# Substitutions in a nanobody against a recombinase domain

The target is a resolvase/invertase-type recombinase catalytic domain-containing protein from Bacteroidota: MAINKYHQVGEIDNVRCSIVEQSIDSKRAEFLKSVLTLNGYEVVVAQKSDDAFDVGVTDLLFNIQMAIYGRYLKTKEGKVITPEEWKRMA

The starting nanobody, our first lead: QVQLVESGGGLAKPGGSLRLSCVATGTDFSILYGGWYRQAPGKDRELVAEITRSGRTKYADSVKGRFTISRDDAKNAVYLQMSDLKSEDTAVYYCNIIVFIRRPRGDDISNYWGQGTRVTVSS

Predicted starting complex, target first:
């Protein structure tokens, strides 16, 4: 089932996390950090190389598909982030 | 905390050159990304040039071959060398820096924007 494919638990910077995205650039990583923090999650960011980062949240039940479809993630202006906007924003 | 100081803007004639500087100051950080954006009156802000930590660059089509972005990690600086300036280059230029900050309570990634420096190219 595609939802289970997006719910991964692992370690980021020696912290057990729900993994949000891996091997992303600094702009995407900063966007994820900002949006997830705004929406009440504790975010962990690890640099894997000069230009690659992993991002997770400490809420081990977090599932990005469920958050997006459930309309729980909002911008600073209070606008709901759609799946299309999630993929384009960075 | 990280603070940015932008400099190098001003008035130039067509065909002239200017060098913009963006210097970041603070403790226990490294620059992951540097970018220069510009906004002309009545227009949206647009990317001009960017450079990653590994040195990969990207330029807007309108400035390729005329502008060069660079970084100096020893000085925590990002530069934009602007050559062969044209009237359409007139805008406010903004430095954008993404930094990785080491902290005892966990590392952080943060975005900073400069306040802008005006570039005017007029005959």
């Amino acid at each position: 089932m595609a939802i289970n494919k997006y719910h991964q638990v692992g370690e980021i910077d020696n912290v057990r996390c729900s993994i949000v995205e891996q091997s992303i650039d600094s702009k995407r990583a900063e966007f994820l950090k900002s949006v997830l923090t705004l929406n009440g999650y504790e975010v962990v960011v690890a640099q894997k190389s000069d230009d690659a980062f992993d991002v997770g949240v400490t809420d081990l039940l977090f599932n990005i598909q469920m958050a997006i479809y459930g309309r729980y993630l909002k911008t600073k202006e209070g606008k709901v982030i759609t799946p299309e906007e999630w993929k384009r924003m960075a | 905390q990280v603070q940015l100081v932008e400099s190098g803007g001003g008035l130039a004639k067509p065909g002239g050159s200017l060098r913009l500087s963006c210097v970041a100051t603070g403790t226990d950080f490294s620059i992951l990304y540097g970018g220069w954006y510009r906004q002309a009156p009545g227009k949206d802000r647009e990317l001009v040039a960017e450079i990653t930590r590994s040195g990969r660059t990207k330029y807007a089509d309108s400035v390729k071959g005329r502008f060069t972005i660079s970084r100096d990690d020893a000085k925590n600086a990002v530069y934009l060398q602007m050559s062969d300036l044209k009237s359409e280059d007139t805008a406010v230029y903004y430095c954008n820096i993404i930094v990785f900050i080491r902290r005892p309570r966990g590392d952080d990634i943060s975005n900073y924007w400069g306040q802008g420096t005006r570039v005017t190219v007029s005959s």

The target site spans helical S26, K27, A29, E30 and K33, strand residues V45, Q47 and F53, and loop residues E42, D50 and D51. Numbering is sequential along each chain. All structures and binding outcomes here are computed, not measured.

## I98H and D108S

In the binder's CDR3, I98 rests against target S26, K27 and E30, while D108 forms a salt bridge with target K33. This candidate likely binds far more loosely than the current lead. It cannot be placed reliably on the target, and either substitution could be responsible.

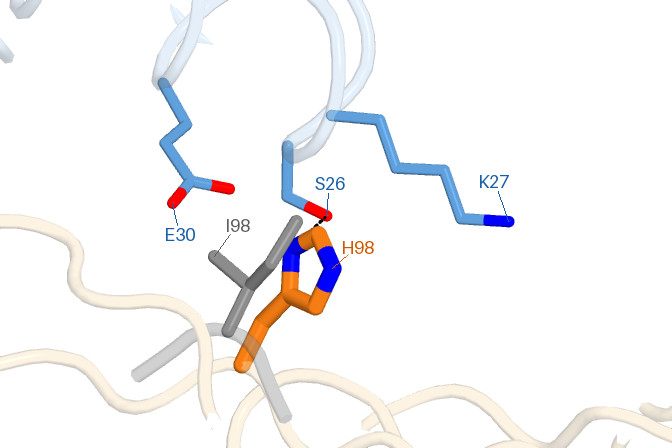
I98H beside target S26, K27 and E30, with the old side chain gray, the new one orange and target residues blue. Only one of the repeated predictions is pictured each time, with dashes for its possible hydrogen bonds; the description keeps to bonds found in a majority of the models.

## S30K and N111G

Binder S30 (CDR1) has no steady partner, and N111 (CDR3) lies against target E30. Benchmarked against the current lead, the candidate ranks higher for predicted binding, and both substitutions carry forward.

Binder K30 hydrogen-bonds to target Q47, and the G111 backbone to target E30. Target K27 trades its salt bridge with binder E50 for a hydrogen bond with framework Y37. Lysine's reach and glycine's small size may both help.

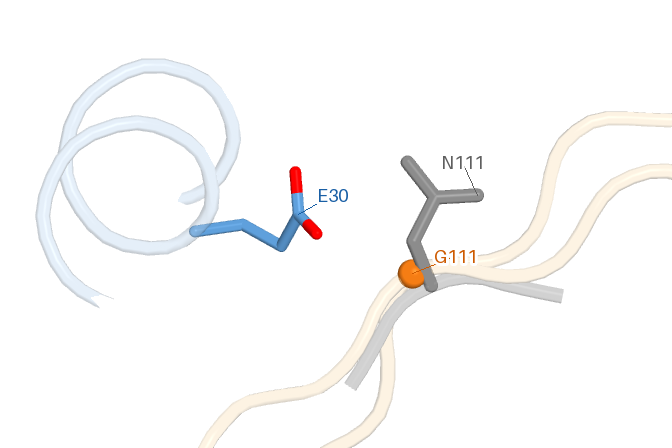
N111G beside target E30.

## I98Q

Binder I98, against target S26, K27 and E30, now changes alone. Predicted affinity falls sharply, and no dependable pose emerges. Although K27 and E30 have charged tips, their stems are nonpolar and probably suit isoleucine better than a polar amide.

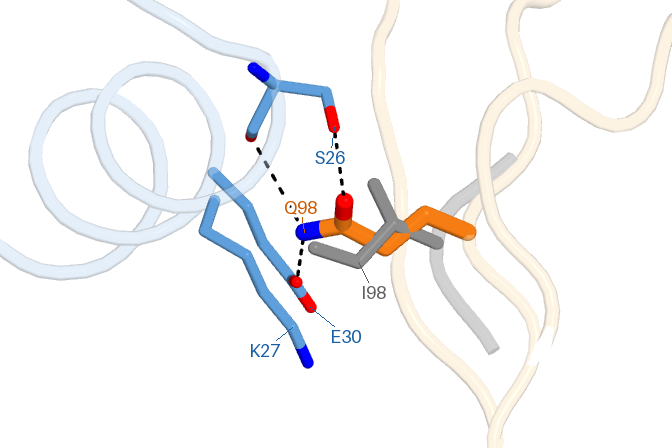
I98Q beside target S26, K27 and E30.

## K30I and I98V

Binder K30 bonds to target Q47, and I98 sits against the helix. Binding is likely looser than the current lead's. Isoleucine at 30 cannot make that hydrogen bond, while V98 keeps the same partners with one carbon fewer. The lost bond, a less snug fit, or both may matter.

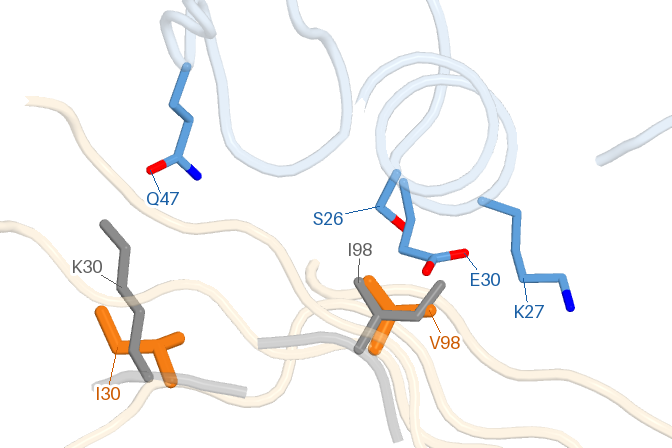
K30I and I98V with target S26, K27, E30 and Q47.

## L32Y and I98L

Binder L32 (CDR1) nestles against target S26 and F53, and I98 also meets S26. The candidate ranks far below the current lead for predicted binding, with no trustworthy placement. Tyrosine's bulk or leucine's different branching may spoil a close fit.

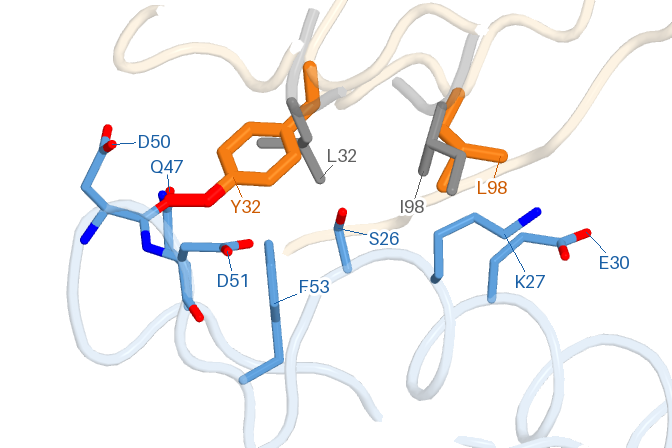
L32Y and I98L near target S26, K27, E30 and F53.

## L32D and D108I

Binder L32 contacts target S26 and F53, while D108 pairs with K33. Modelled affinity drops steeply. D32 hydrogen-bonds to S26 and still meets F53, but I108 finds no steady partner, and binder K30 loses Q47. Placing a charge against an aromatic ring and removing a salt bridge are both plausible costs.

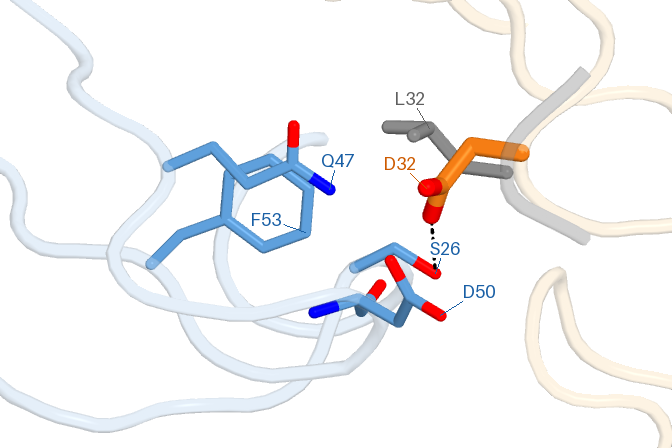
L32D near target S26, Q47, D50 and F53.

## Y33L and T52P

Binder Y33 (CDR1) leans on target K27, and T52 (CDR2) hydrogen-bonds to target D51. This candidate likely binds much more weakly than the current lead.

L33 still touches K27. Proline, however, has no hydroxyl for D51, and neighboring binder R53 and S54 lose backbone bonds to it too, suggesting a distorted CDR2.

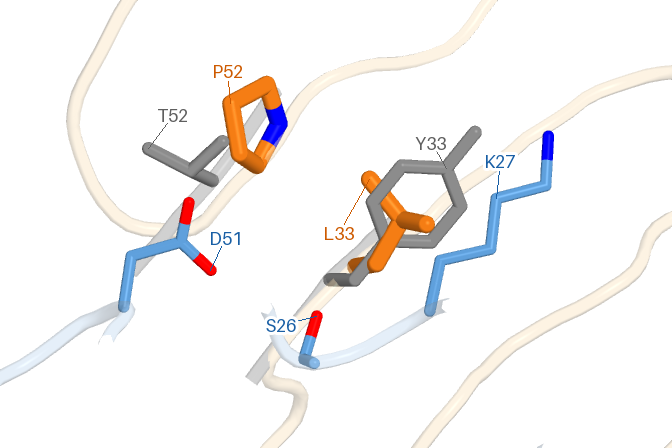
Y33L and T52P with target S26, K27 and D51.

## F100L and S110D

In CDR3, F100 only grazes target V45, Q47 and F53, and S110 brushes E30. The candidate ranks about level with the current lead for predicted binding, so neither substitution is kept. L100 rests on Q47 and D110 forms a salt bridge with K33. Their effects may be small or may cancel.

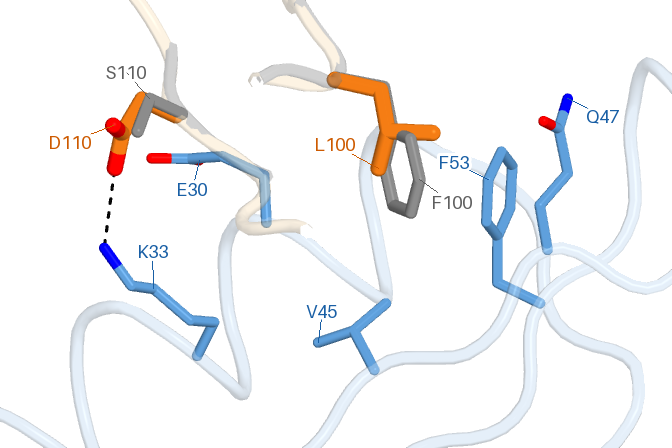
F100L and S110D with target E30, K33, V45, Q47 and F53.

## F100Y

The same lightly engaged binder F100 gains a hydroxyl. Predicted affinity is roughly maintained, and the lead stands. Y100 hydrogen-bonds to the target's Q47 backbone and lies against Q47 and F53. The new bond may merely repay the cost of shedding water.

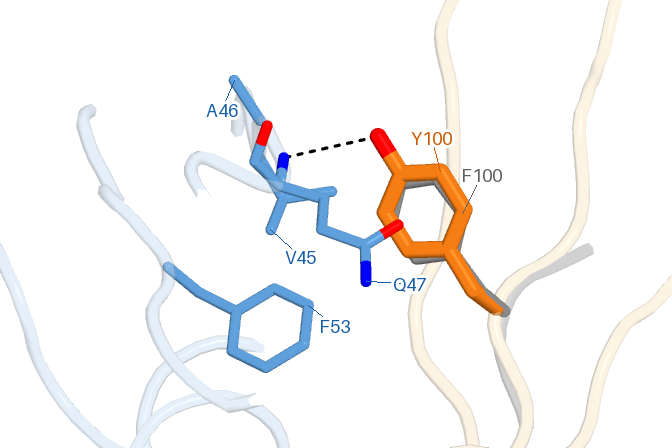
F100Y near target V45, A46, Q47 and F53.

## F100L and I109K

Binder F100 is peripheral, whereas I109 (CDR3) sits among target S26, A29, E30, K33 and V45. Binding is likely far looser than the current lead's, and the pose is unresolved. Since F100L was tolerated alongside S110D, suspicion falls on lysine, which would bring positive charge into a partly nonpolar patch beside K33.

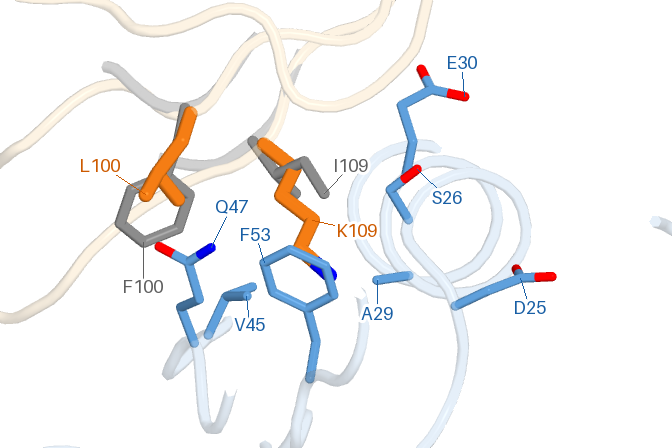
I109K and F100L laid onto the earlier design's pose, near target S26, A29, E30, V45 and F53.

## D108T and S110D

Binder D108 holds the salt bridge to target K33, and S110 skims E30. Against the current lead, the candidate ranks higher for predicted binding, and both substitutions are retained.

D110 takes over the bridge, T108 touches K33 only lightly, and the I109 backbone gains a hydrogen bond to K33. Moving the acid may let the loop settle better, though neither substitution is tested alone.

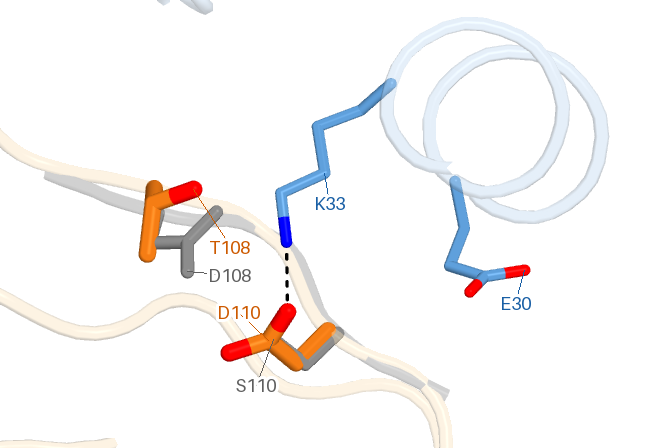
D108T and S110D with target E30 and K33.

## P104S

Binder P104 (CDR3) makes no lasting target contact. Computed affinity is essentially unchanged, and proline stays. Serine finds no partner either, so this position seems to contribute little.

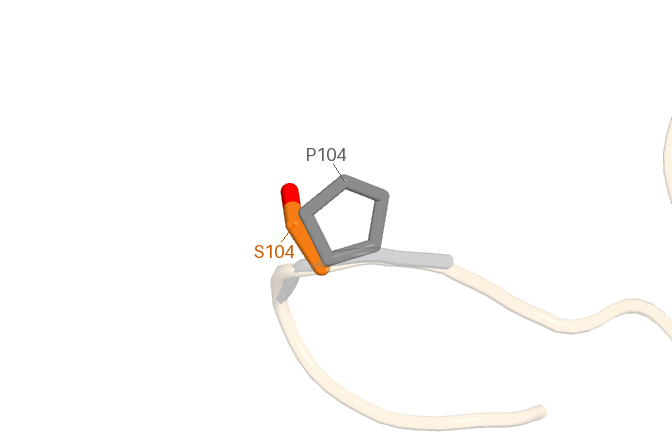
P104S, with no target residue close enough to draw.

## R53Q and S54I

In CDR2, R53 lies against target D50, both backbones bond to D51, and the S54 hydroxyl does too. The candidate likely binds far more loosely than the current lead and has no reliable pose. Losing a positive charge and a hydroxyl probably suits this acidic loop poorly.

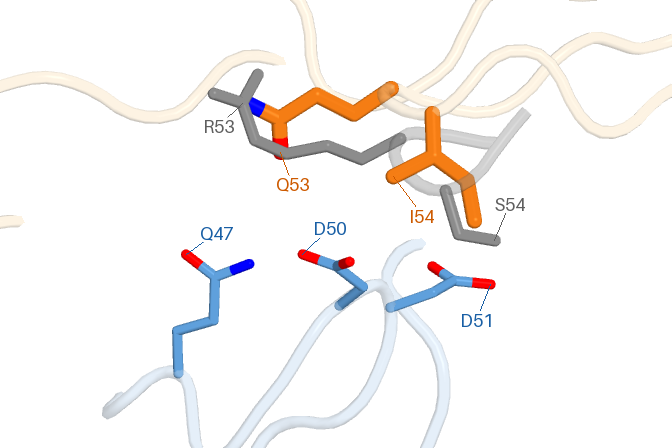
R53Q and S54I near target Q47, D50 and D51.

## S54D and I98V

Binder S54 hydrogen-bonds to target D51, and I98 rests on the helix. The candidate ranks well below the current lead for predicted binding. V98 again keeps its partners, but D54 puts negative charge beside D51, and the hydrogen bonds from binder T52, K30 and Y37 disappear. Repulsion is a likely contributor, although valine may share the cost.

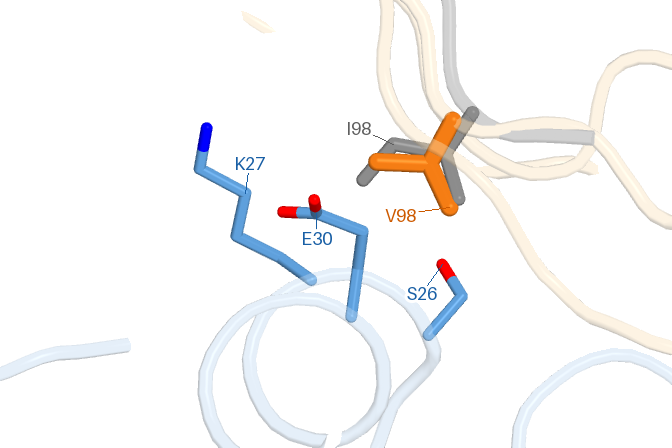
I98V beside target S26, K27 and E30.

## D107Y and I109D

Binder D107 (CDR3) lies near the like-charged target D13, while I109 fills the patch between the helix and V45. Predicted affinity decreases greatly, leaving no credible placement. As with lysine, a charge at 109 probably disrupts nonpolar packing. Tyrosine's part is unknown.

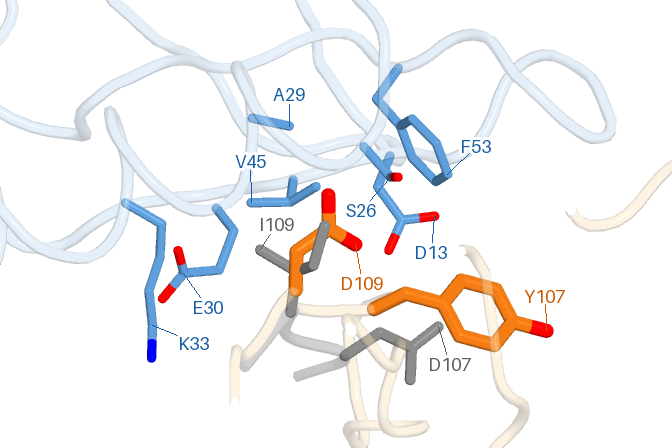
D107Y and I109D laid onto the earlier design's pose, near target D13, A29, E30, K33 and V45.

## K30Q and G111H

Binder K30 bonds to target Q47, and the G111 backbone to target E30. Binding is likely much weaker than the current lead's, and the pose is uncertain. Histidine may crowd the helix, or glutamine may be a poor stand-in for lysine.

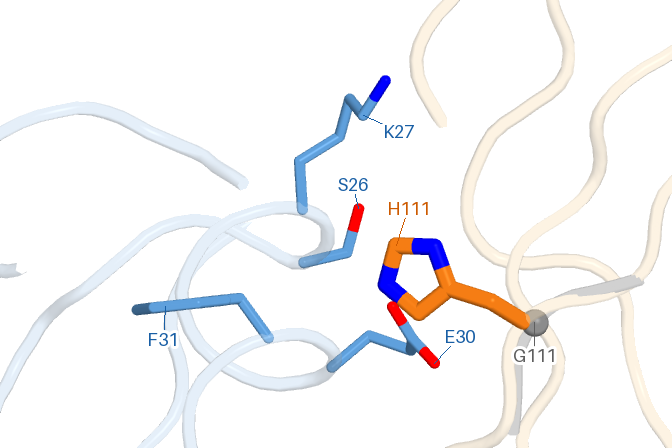
G111H laid onto the earlier design's pose, near target S26, K27, E30 and F31.

## D107R

Binder D107, close to target D13, now reverses its charge. The candidate ranks above the current lead for predicted binding and replaces it.

R107 itself merely brushes V45. Elsewhere, binder R105 forms a salt bridge with E42, N96 hydrogen-bonds to K27, and F100 settles against V45. Relieving the repulsion plausibly lets CDR3 seat better.

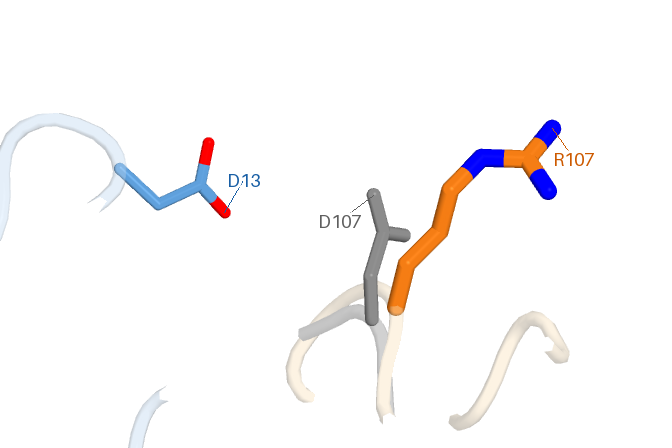
D107R with target D13.

## D110N

Binder D110 forms the salt bridge with target K33. With the neutral amide, predicted affinity decreases, so aspartate stays. N110 still hydrogen-bonds to K33, but the newly gained contacts of binder N96, F100 and R105 are lost. The charge pair may help position the whole loop.

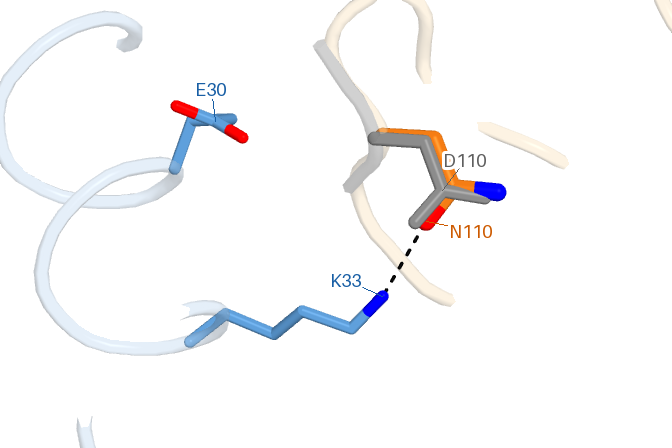
D110N beside target E30 and K33.

## What this target wants

The best design carries S30K, D107R, D108T, S110D and N111G. Its interface is modelled with confidence, and its predicted binding is far better than the starting nanobody's: QVQLVESGGGLAKPGGSLRLSCVATGTDFKILYGGWYRQAPGKDRELVAEITRSGRTKYADSVKGRFTISRDDAKNAVYLQMSDLKSEDTAVYYCNIIVFIRRPRGRTIDGYWGQGTRVTVSS

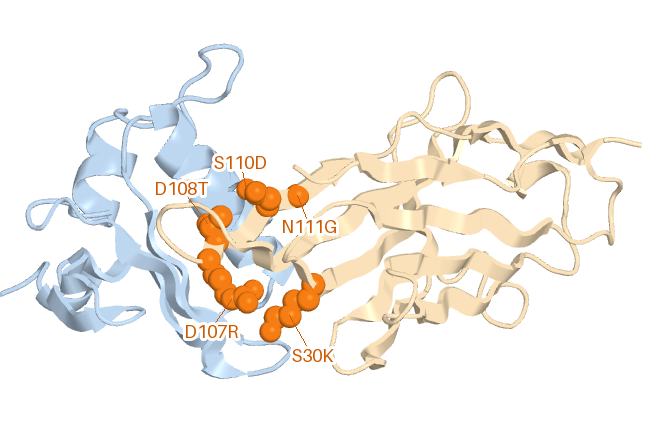
The final complex, with the target pale blue, the binder pale orange and side chains that differ from the start as orange spheres.

The predictions favor a nonpolar center: binder I98 and I109 against the helix, and L32 against target S26 and F53. Every candidate altering these fares worse, though only I98Q is tested alone.

Around that center, they favor matched polar groups. Binder T52, R53 and S54 offer hydroxyls, backbone donors and positive charge to target D50 and D51. Binder K30 reaches Q47, Y33 and Y37 meet K27, and G111 bonds to E30. An acid at 110 suits K33, here alongside T108, and arginine is preferred over aspartate at 107. Positions 100 and 104 appear more tolerant.

The predictions argue against polar or charged replacements in the center, proline at 52, and acids facing target D13 or D51.